Interviewer: The starting design is an 86-residue minibinder against a DUF1508 domain-containing protein from Burkholderiaceae.

Target: MIRRDFFFIELLIEKLDAGLYEWRAEPRGGGAVLVQGNGESIEDCIRGARSILGASDGVELRYDSYCAGTFTGTEINENPALYATKAGDLARYFKAVEASLD

Starting design: ENDEAYKLNIALFRLAKKALKKFIRVSRIELRGGHVELTPIERELLSPADIKMVIEIAETYPLPESFREEKEALIAEAREVLAKVE

In silico complex, binder last:
């Protein structure tokens, strides 16, 4: 077994309309989009990204520009619903903080 | 590494810091018997449940090393206060 380079990505998810989301995976540090798609929800987008998530050593998960955190692709793939909820809740929370706290 | 990612992470940390610092100030005043007027939305945003979420997020997202000491100190202070109001 030989040490390999860490493969870090950003998974960016945006809501376009009710029931229509787009997602893209980009290498952390910049570069061309690796893969992209659409989904009917944040969770559907995460499930659509399953293969690239499984290939990664680290994932920065973003919904609506807000970072939900950095996770392994494996832990996201083990519970897509949980990470979709985290991303959605975080975006709503920080939008409210920005709007409502001095 | 990714300059745009760090900029967004720093901006998010500033929002988390705003929430945690206000939670600490408000809680300390009220623990001493004072009163702080807050809107219902502000009360919800500073609730123990929401502050626990903010702490968890702040612990997990990457920041430049220069932020580590400040982040760790703020989280420790917020946890200390949180234990007193739960």
């Amino acid at each position: 077994m030989i040490r390999r380079d860490f493969f870090f990505i950003e998974l960016l998810i945006e809501k376009l309309d009710a029931g229509l989301y787009e997602w893209r995976a980009e290498p952390r540090g910049g570069g061309a989009v690796l893969v992209q798609g659409n989904g009917e929800s944040i969770e559907d987008c995460i499930r659509g990204a399953r293969s690239i998530l499984g290939a990664s050593d680290g994932v920065e998960l973003r919904y609506d520009s807000y970072c939900a955190g950095t996770f392994t692709g494996t832990e996201i793939n083990e519970n897509p619903a949980l990470y979709a909820t985290k991303a959605g809740d975080l975006a709503r929370y920080f939008k409210a903080v920005e709007a409502s706290l001095d | 590494e990714n300059d745009e990612a760090y900029k967004l992470n720093i901006a998010l940390f500033r929002l988390a810091k705003k929430a945690l610092k206000k939670f600490i100030r408000v809680s300390r005043i009220e623990l001493r018997g004072g009163h702080v007027e807050l809107t219902p939305i502000e009360r919800e945003l500073l609730s123990p449940a929401d502050i626990k979420m903010v702490i968890e997020i702040a612990e997990t997202y990457p920041l430049p090393e220069s932020f580590r000491e400040e982040k760790e100190a703020l989280i420790a202070e917020a946890r200390e206060v949180l234990a007193k109001v739960e």

How does it sit?

Designer: The structures and binding outcomes are all computed predictions, with no lab measurements behind them. On binder helix 1, Leu8, Asn9 and Leu12 meet the target's strands, while Lys18 and Lys22 reach its tail, Leu101 and Asp102. Helix 2 sets Leu45 against target Tyr93, Ala96, Val97 and Leu101, and helix 3 lies along target Tyr93, Leu90 and Ala68. This design is our first template, the running best against which each variant is judged.

Interviewer: Binder Leu12 rests against target Cys67 and Phe94. How would binding shift with L12Q?

Designer: It is predicted to strengthen greatly, so this variant becomes the template. Gln12 keeps both contacts, adds target Tyr66 and hydrogen-bonds to the Cys67 backbone. Its amide probably suits the exposed strand backbone, which leucine can only cover.

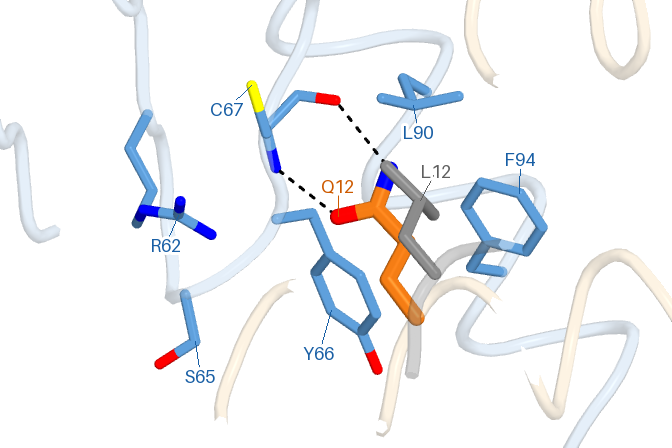
L12Q, with the old side chain gray, the new one orange and target residues, including Tyr66, Cys67 and Phe94, blue. These views use one predicted model apiece and draw its polar contacts as dashes; the text counts only contacts that most of the models share.

Interviewer: Binder Lys18 touches target Leu101 and Asp102 and hydrogen-bonds to the Leu101 backbone. Does K18E improve, impair or maintain binding?

Designer: The prediction is that it impairs binding, so Lys18 stays. Glu18 touches only Asp102. It cannot donate the hydrogen bond, and its charge is probably unwelcome beside the acidic tail.

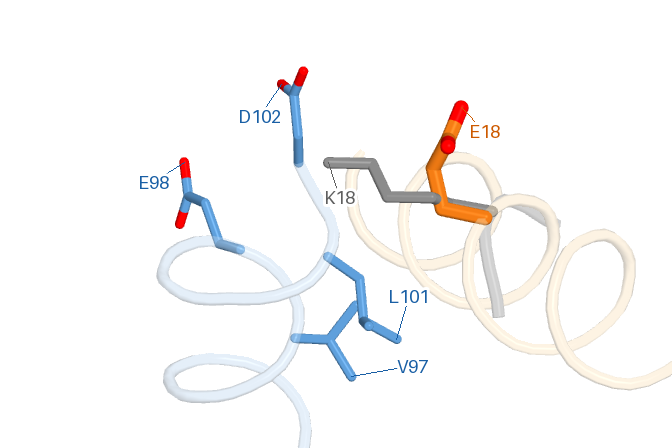
K18E with target Leu101 and Asp102.

Interviewer: Binder Glu42, on helix 2, leans on target Leu101. What is expected of E42F relative to the template?

Designer: Much weaker predicted binding, and the change is dropped. Phe42 meets target Ser100 and Asp102 instead, and binder Lys18 and Leu45 both lose their packing against Leu101. The ring may push the tail out of place.

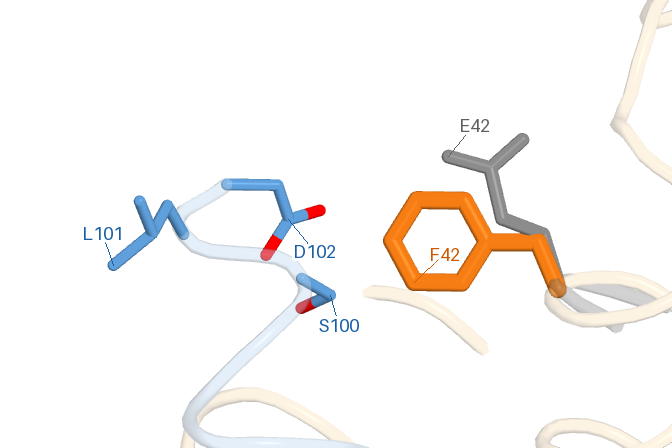
E42F with target Ser100, Leu101 and Asp102.

Interviewer: Binder Ile57, on helix 3, contacts target Ala68 and Leu90. Would I57N be an upgrade?

Designer: Yes, a predicted upgrade, and it joins the template. Asn57 still touches Leu90 and hydrogen-bonds to the backbone of target Cys67 and Ala68. Binder Met53 also reaches Leu90, though binder Glu42 now sits near the like charge of target Asp102. The new bonds may help, as may losing isoleucine's branch next to the main chain.

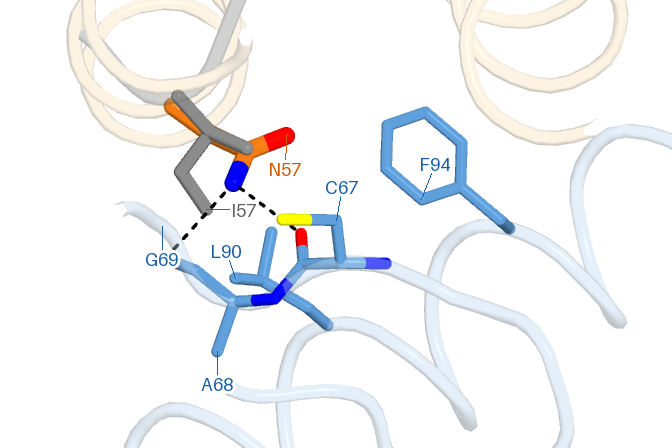
I57N with target Cys67, Ala68 and Leu90.

Interviewer: So binder Glu42 touches target Leu101 with Asp102 nearby. Does E42Y strengthen binding?

Designer: No, modelled binding gets far weaker, so Glu42 remains. Tyr42 touches target Ser100 and Leu101, but binder Lys18 loses both its hydrogen bond and its packing with Leu101. Both aromatic changes disturb that lysine, which suggests that bulk here costs more than removing a charge repays.

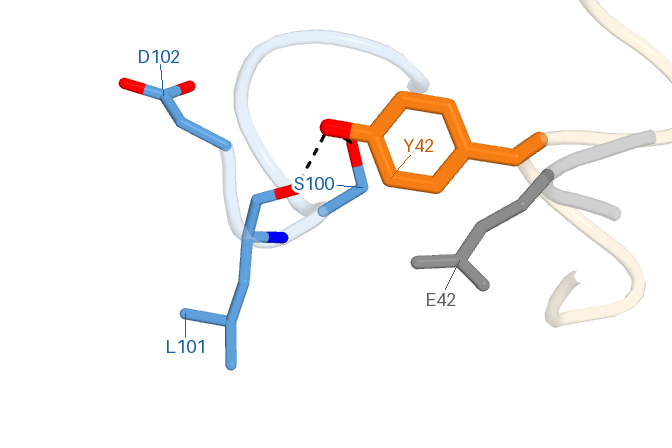
E42Y with target Ser100, Leu101 and Asp102.

Interviewer: Binder Asn9 hydrogen-bonds to target Glu60 and Arg62. How would binding respond to N9S?

Designer: It is expected to weaken sharply, and the template keeps Asn9. Ser9 bonds only to Glu60. Other contacts rearrange too: target Tyr66, for example, loses binder Gln12 and gains binder Leu15. Serine is probably too short to bridge both partners, whereas asparagine's amide can donate to one and accept from the other.

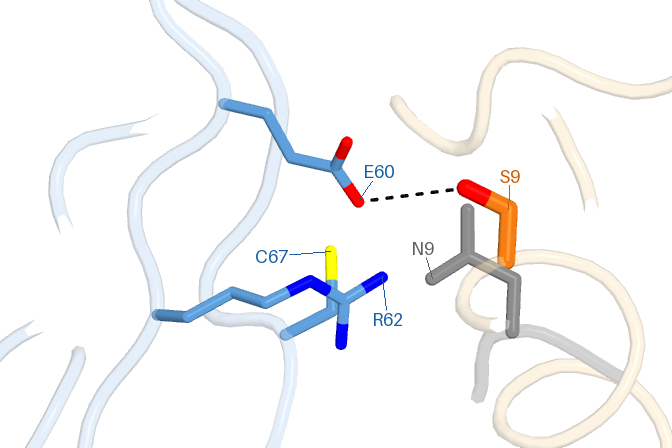
N9S with target Glu60 and Arg62.

Interviewer: Binder Gln12 contacts target Tyr66, Cys67 and Phe94 and bonds to the Cys67 backbone. What is your estimate for Q12H?

Designer: It likely impairs binding, going by the prediction, so Gln12 stays. His12 keeps the same partners and the backbone bond, so its own contacts don't explain the loss. Nearby, binder Leu15 trades target Val97 for Tyr66, which may reflect a different fit around the rigid ring.

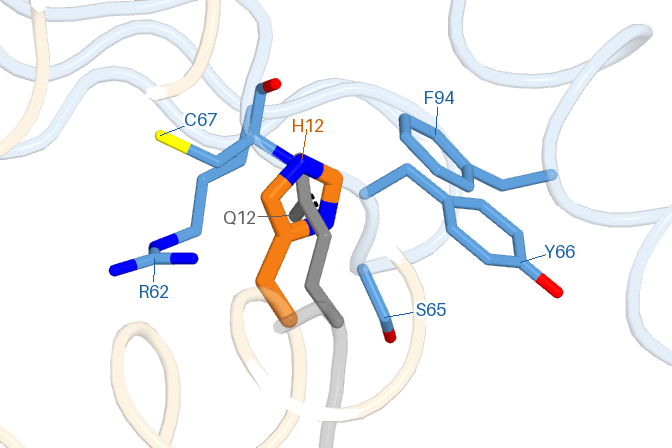
Q12H with target Tyr66, Cys67 and Phe94.

Interviewer: Binder Asp50, on helix 3, lies against target Tyr93. How should D50N compare with the template?

Designer: Predicted binding is comparable, and the template is unchanged. Asn50 touches the same ring, and binder Pro62 picks up target Glu60. The Tyr93 contact apparently doesn't need a negative charge.

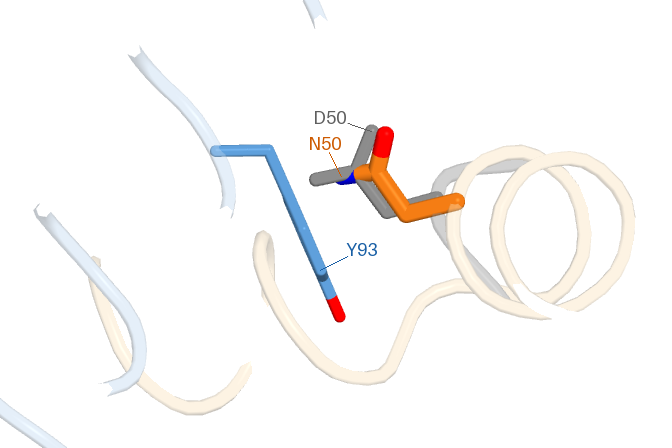
D50N with target Tyr93.

Interviewer: Binder Tyr61, in the loop after helix 3, touches target Cys67. Suppose Y61M is swapped in. Is that an upgrade?

Designer: Yes, computed binding improves, and the template now carries L12Q/I57N/Y61M. Met61 still touches Cys67, while binder Glu56 gains a salt bridge to target Lys86 and binder Pro62 meets target Glu60. A slimmer, flexible side chain may let this region settle, although the Pro62 contact also appears with D50N without benefit.

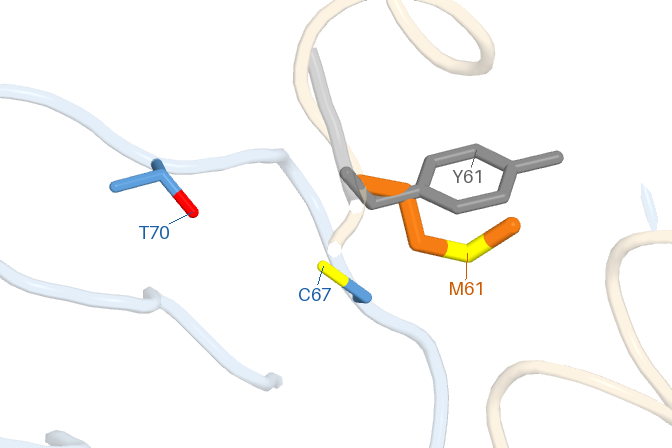
Y61M with target Cys67 and Thr70.

Interviewer: Binder Asn57 bonds to the backbone of target Cys67 and Ala68 and touches Leu90. Does N57M strengthen binding?

Designer: No, predicted binding stays about the same, so Asn57 is kept. Met57 gives up those bonds but nestles against target Ala68, Leu90 and Phe94, and binder Val54 also reaches Phe94. Added hydrophobic contact plausibly makes up for the lost polar bonds.

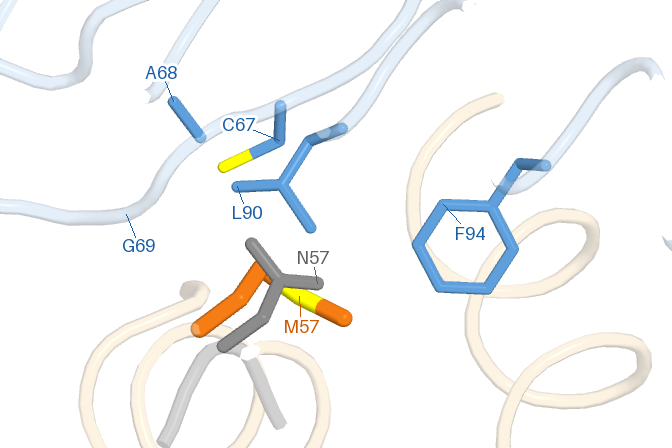
N57M with target Ala68, Leu90 and Phe94.

Interviewer: Binder Val54, on helix 3, sits against target Tyr93. Which way would V54W move binding?

Designer: It would probably weaken, according to the prediction, so Val54 stays. Trp54 contacts target Phe94 instead of Tyr93, and binder Ala19 meets target Val97. The indole may be too large for valine's spot beside Tyr93.

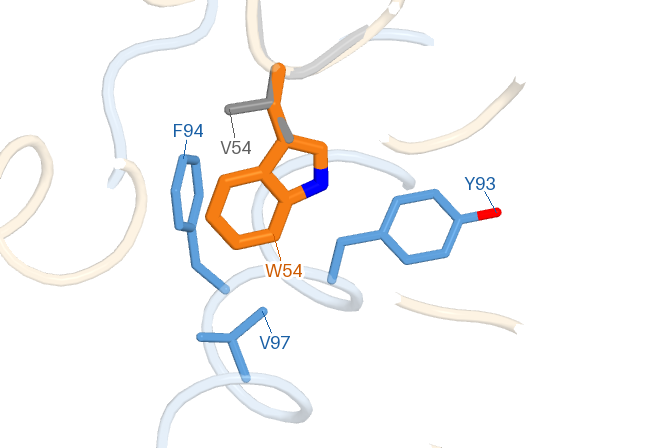
V54W with target Tyr93, Phe94 and Val97.

Interviewer: With Met61 in the template, binder Asp50 still touches target Tyr93. Does D50N improve, impair or maintain binding in this setting?

Designer: It is expected to maintain it, and Asp50 is retained. Asn50 again rests on Tyr93, supporting the idea that these similarly shaped residues are interchangeable here.

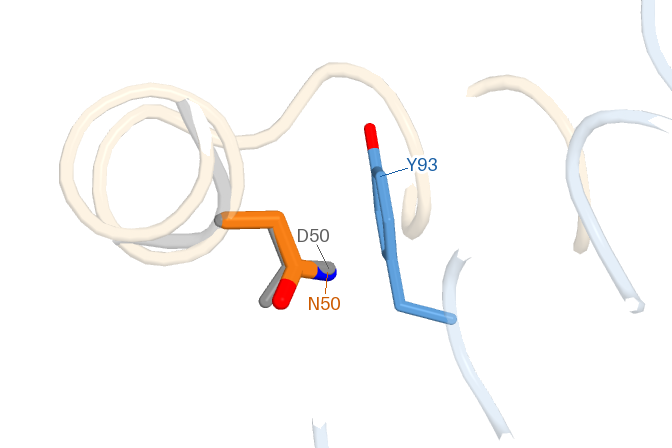
D50N with target Tyr93.

Interviewer: Binder Leu8 lies along target Arg62. What is the expected outcome of L8Q against the template?

Designer: Comparable binding is predicted, so Leu8 stays. Gln8 keeps the contact, hydrogen-bonds to Arg62 and reaches target Ser65. The new bond may simply replace those that both groups would make with water.

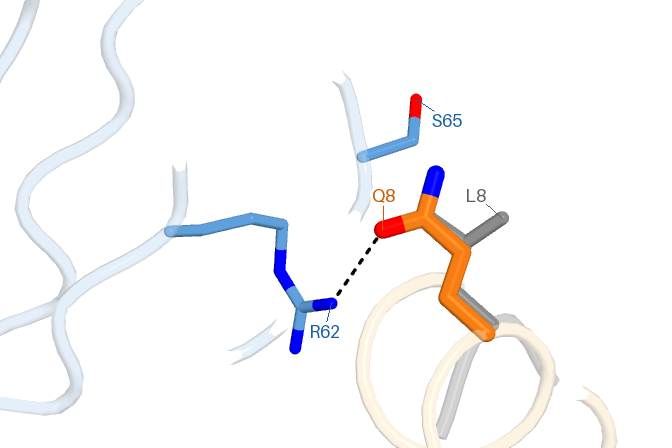
L8Q with target Arg62 and Ser65.

Interviewer: Take binder Asn57 again, with its bonds to the target strand and its contact with Leu90. Would N57L be an upgrade?

Designer: No, more of a wash in the prediction, and the template holds. Leu57 fits against target Cys67, Ala68, Leu90 and Phe94 without the hydrogen bonds. Leucine matches asparagine where isoleucine trails it, albeit in an earlier template, so shape may matter as much as polarity.

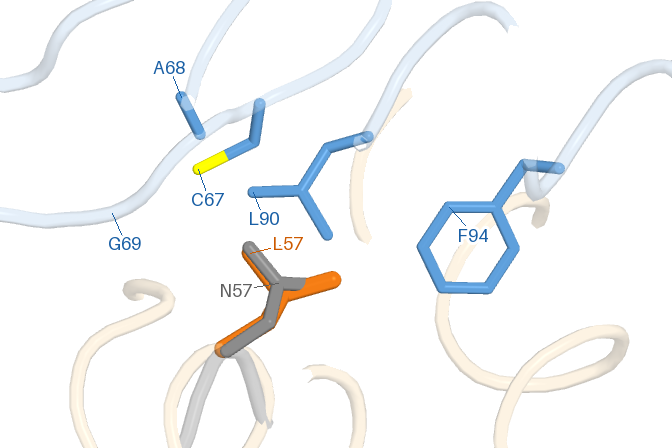
N57L with target Cys67, Ala68, Leu90 and Phe94.

Interviewer: In the template, binder Thr60 ends helix 3, touching target Gly69 and bonding to Thr70 through its own backbone. Does T60Q strengthen binding?

Designer: No, computed binding is about level, so Thr60 remains. Gln60 keeps those interactions and adds target Phe71. Because the bonds come from the binder's main chain, the side chain probably matters less.

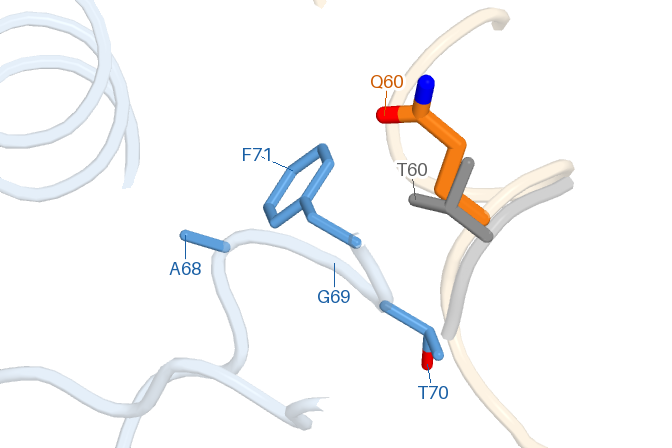
T60Q with target Gly69, Thr70 and Phe71.

Interviewer: Binder Glu42 still rests on target Leu101, close to Asp102. How would binding shift with E42D?

Designer: It is not predicted to shift appreciably, and Glu42 stays. Asp42 keeps Leu101 and hydrogen-bonds to target Ser100, while the salt bridge from binder Glu56 to target Lys86 is lost. Unlike the rings, this small side chain leaves binder Lys18's contacts intact, which may be why it is tolerated.

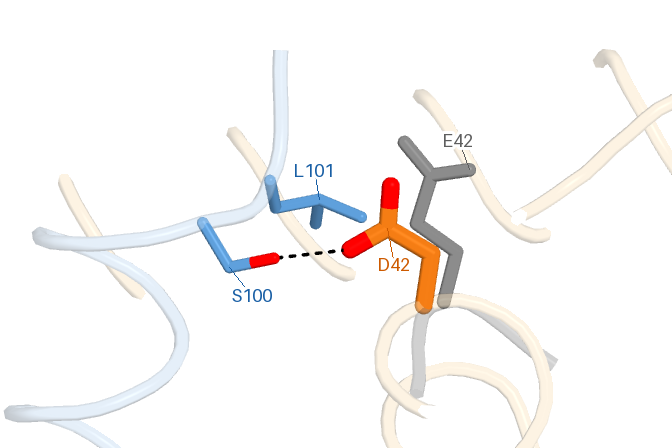
E42D with target Ser100 and Leu101.

Interviewer: Binder Met53, on helix 3, spans target Leu90 and Tyr93. Would you estimate that M53I helps, hurts or maintains binding?

Designer: It maintains predicted binding, and the template keeps Met53. Ile53 only grazes Leu90 and no longer reaches Tyr93, so methionine's contacts there seem to contribute little.

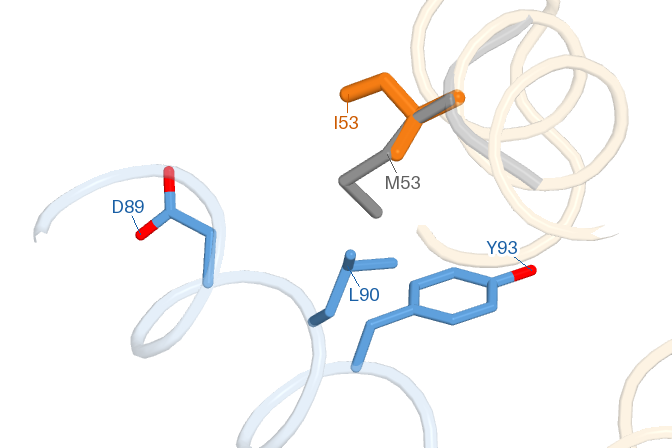
M53I with target Leu90 and Tyr93.

Interviewer: Binder Asn57 touches target Leu90 and bonds to the Cys67 and Ala68 backbone. What do you expect from N57R relative to the template?

Designer: Modelled binding is impaired, so Asn57 stays. Arg57 touches target Cys67, Ala68, Leu90 and Phe94 but bonds only to Ala68. Binder Thr60 loses its bonds to target Thr70, and binder Glu56 its salt bridge to target Lys86. The long, charged side chain may nudge the end of helix 3 out of position.

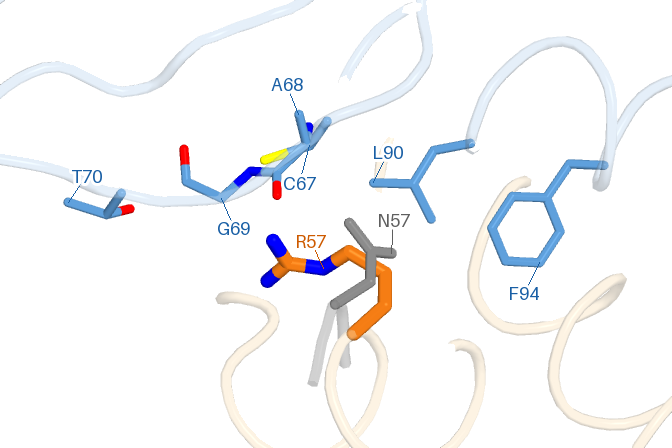
N57R with target Cys67, Ala68, Thr70, Leu90 and Phe94.

Interviewer: Which design comes out best overall?

Designer: The variant carrying L12Q/I57N/Y61M. It is predicted to bind far better than the start, and its interface is modelled with confidence.

Final design: ENDEAYKLNIAQFRLAKKALKKFIRVSRIELRGGHVELTPIERELLSPADIKMVIENAETMPLPESFREEKEALIAEAREVLAKVE

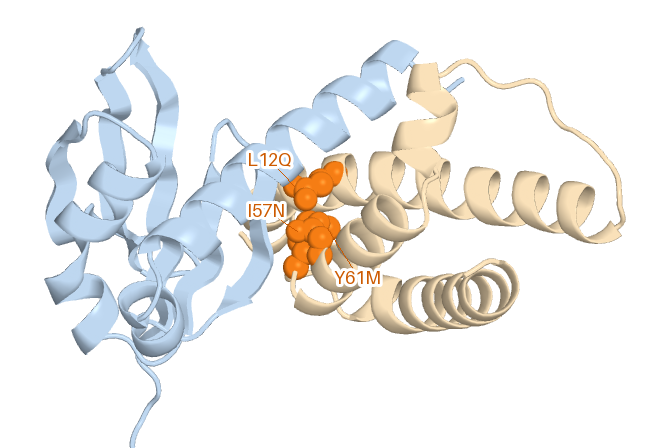
The final complex, with the target pale blue, the binder pale orange and the L12Q/I57N/Y61M side chains as orange spheres.

Interviewer: What does this target want from a binder?

Designer: Along the target's strands, the predictions favor well-placed amides: binder Asn9 bridging target Glu60 and Arg62, and binder Gln12 bonding to the Cys67 backbone. Binder position 57 takes either asparagine for backbone bonds or leucine or methionine for hydrophobic contact, and position 61 does better with methionine than tyrosine. At the target's tail, they favor binder Lys18 holding Leu101, with glutamate or aspartate at binder position 42. Binder Leu15 and Leu45 cover the target's helix, though no variant tests them. Binder positions 8, 50, 53 and 60 each tolerate the one replacement tried.

In the binder, the predictions argue most strongly against aromatic rings at 42, serine at 9 and leucine at 12. They also disfavor histidine at 12, glutamate at 18, tryptophan at 54, and isoleucine or arginine at 57.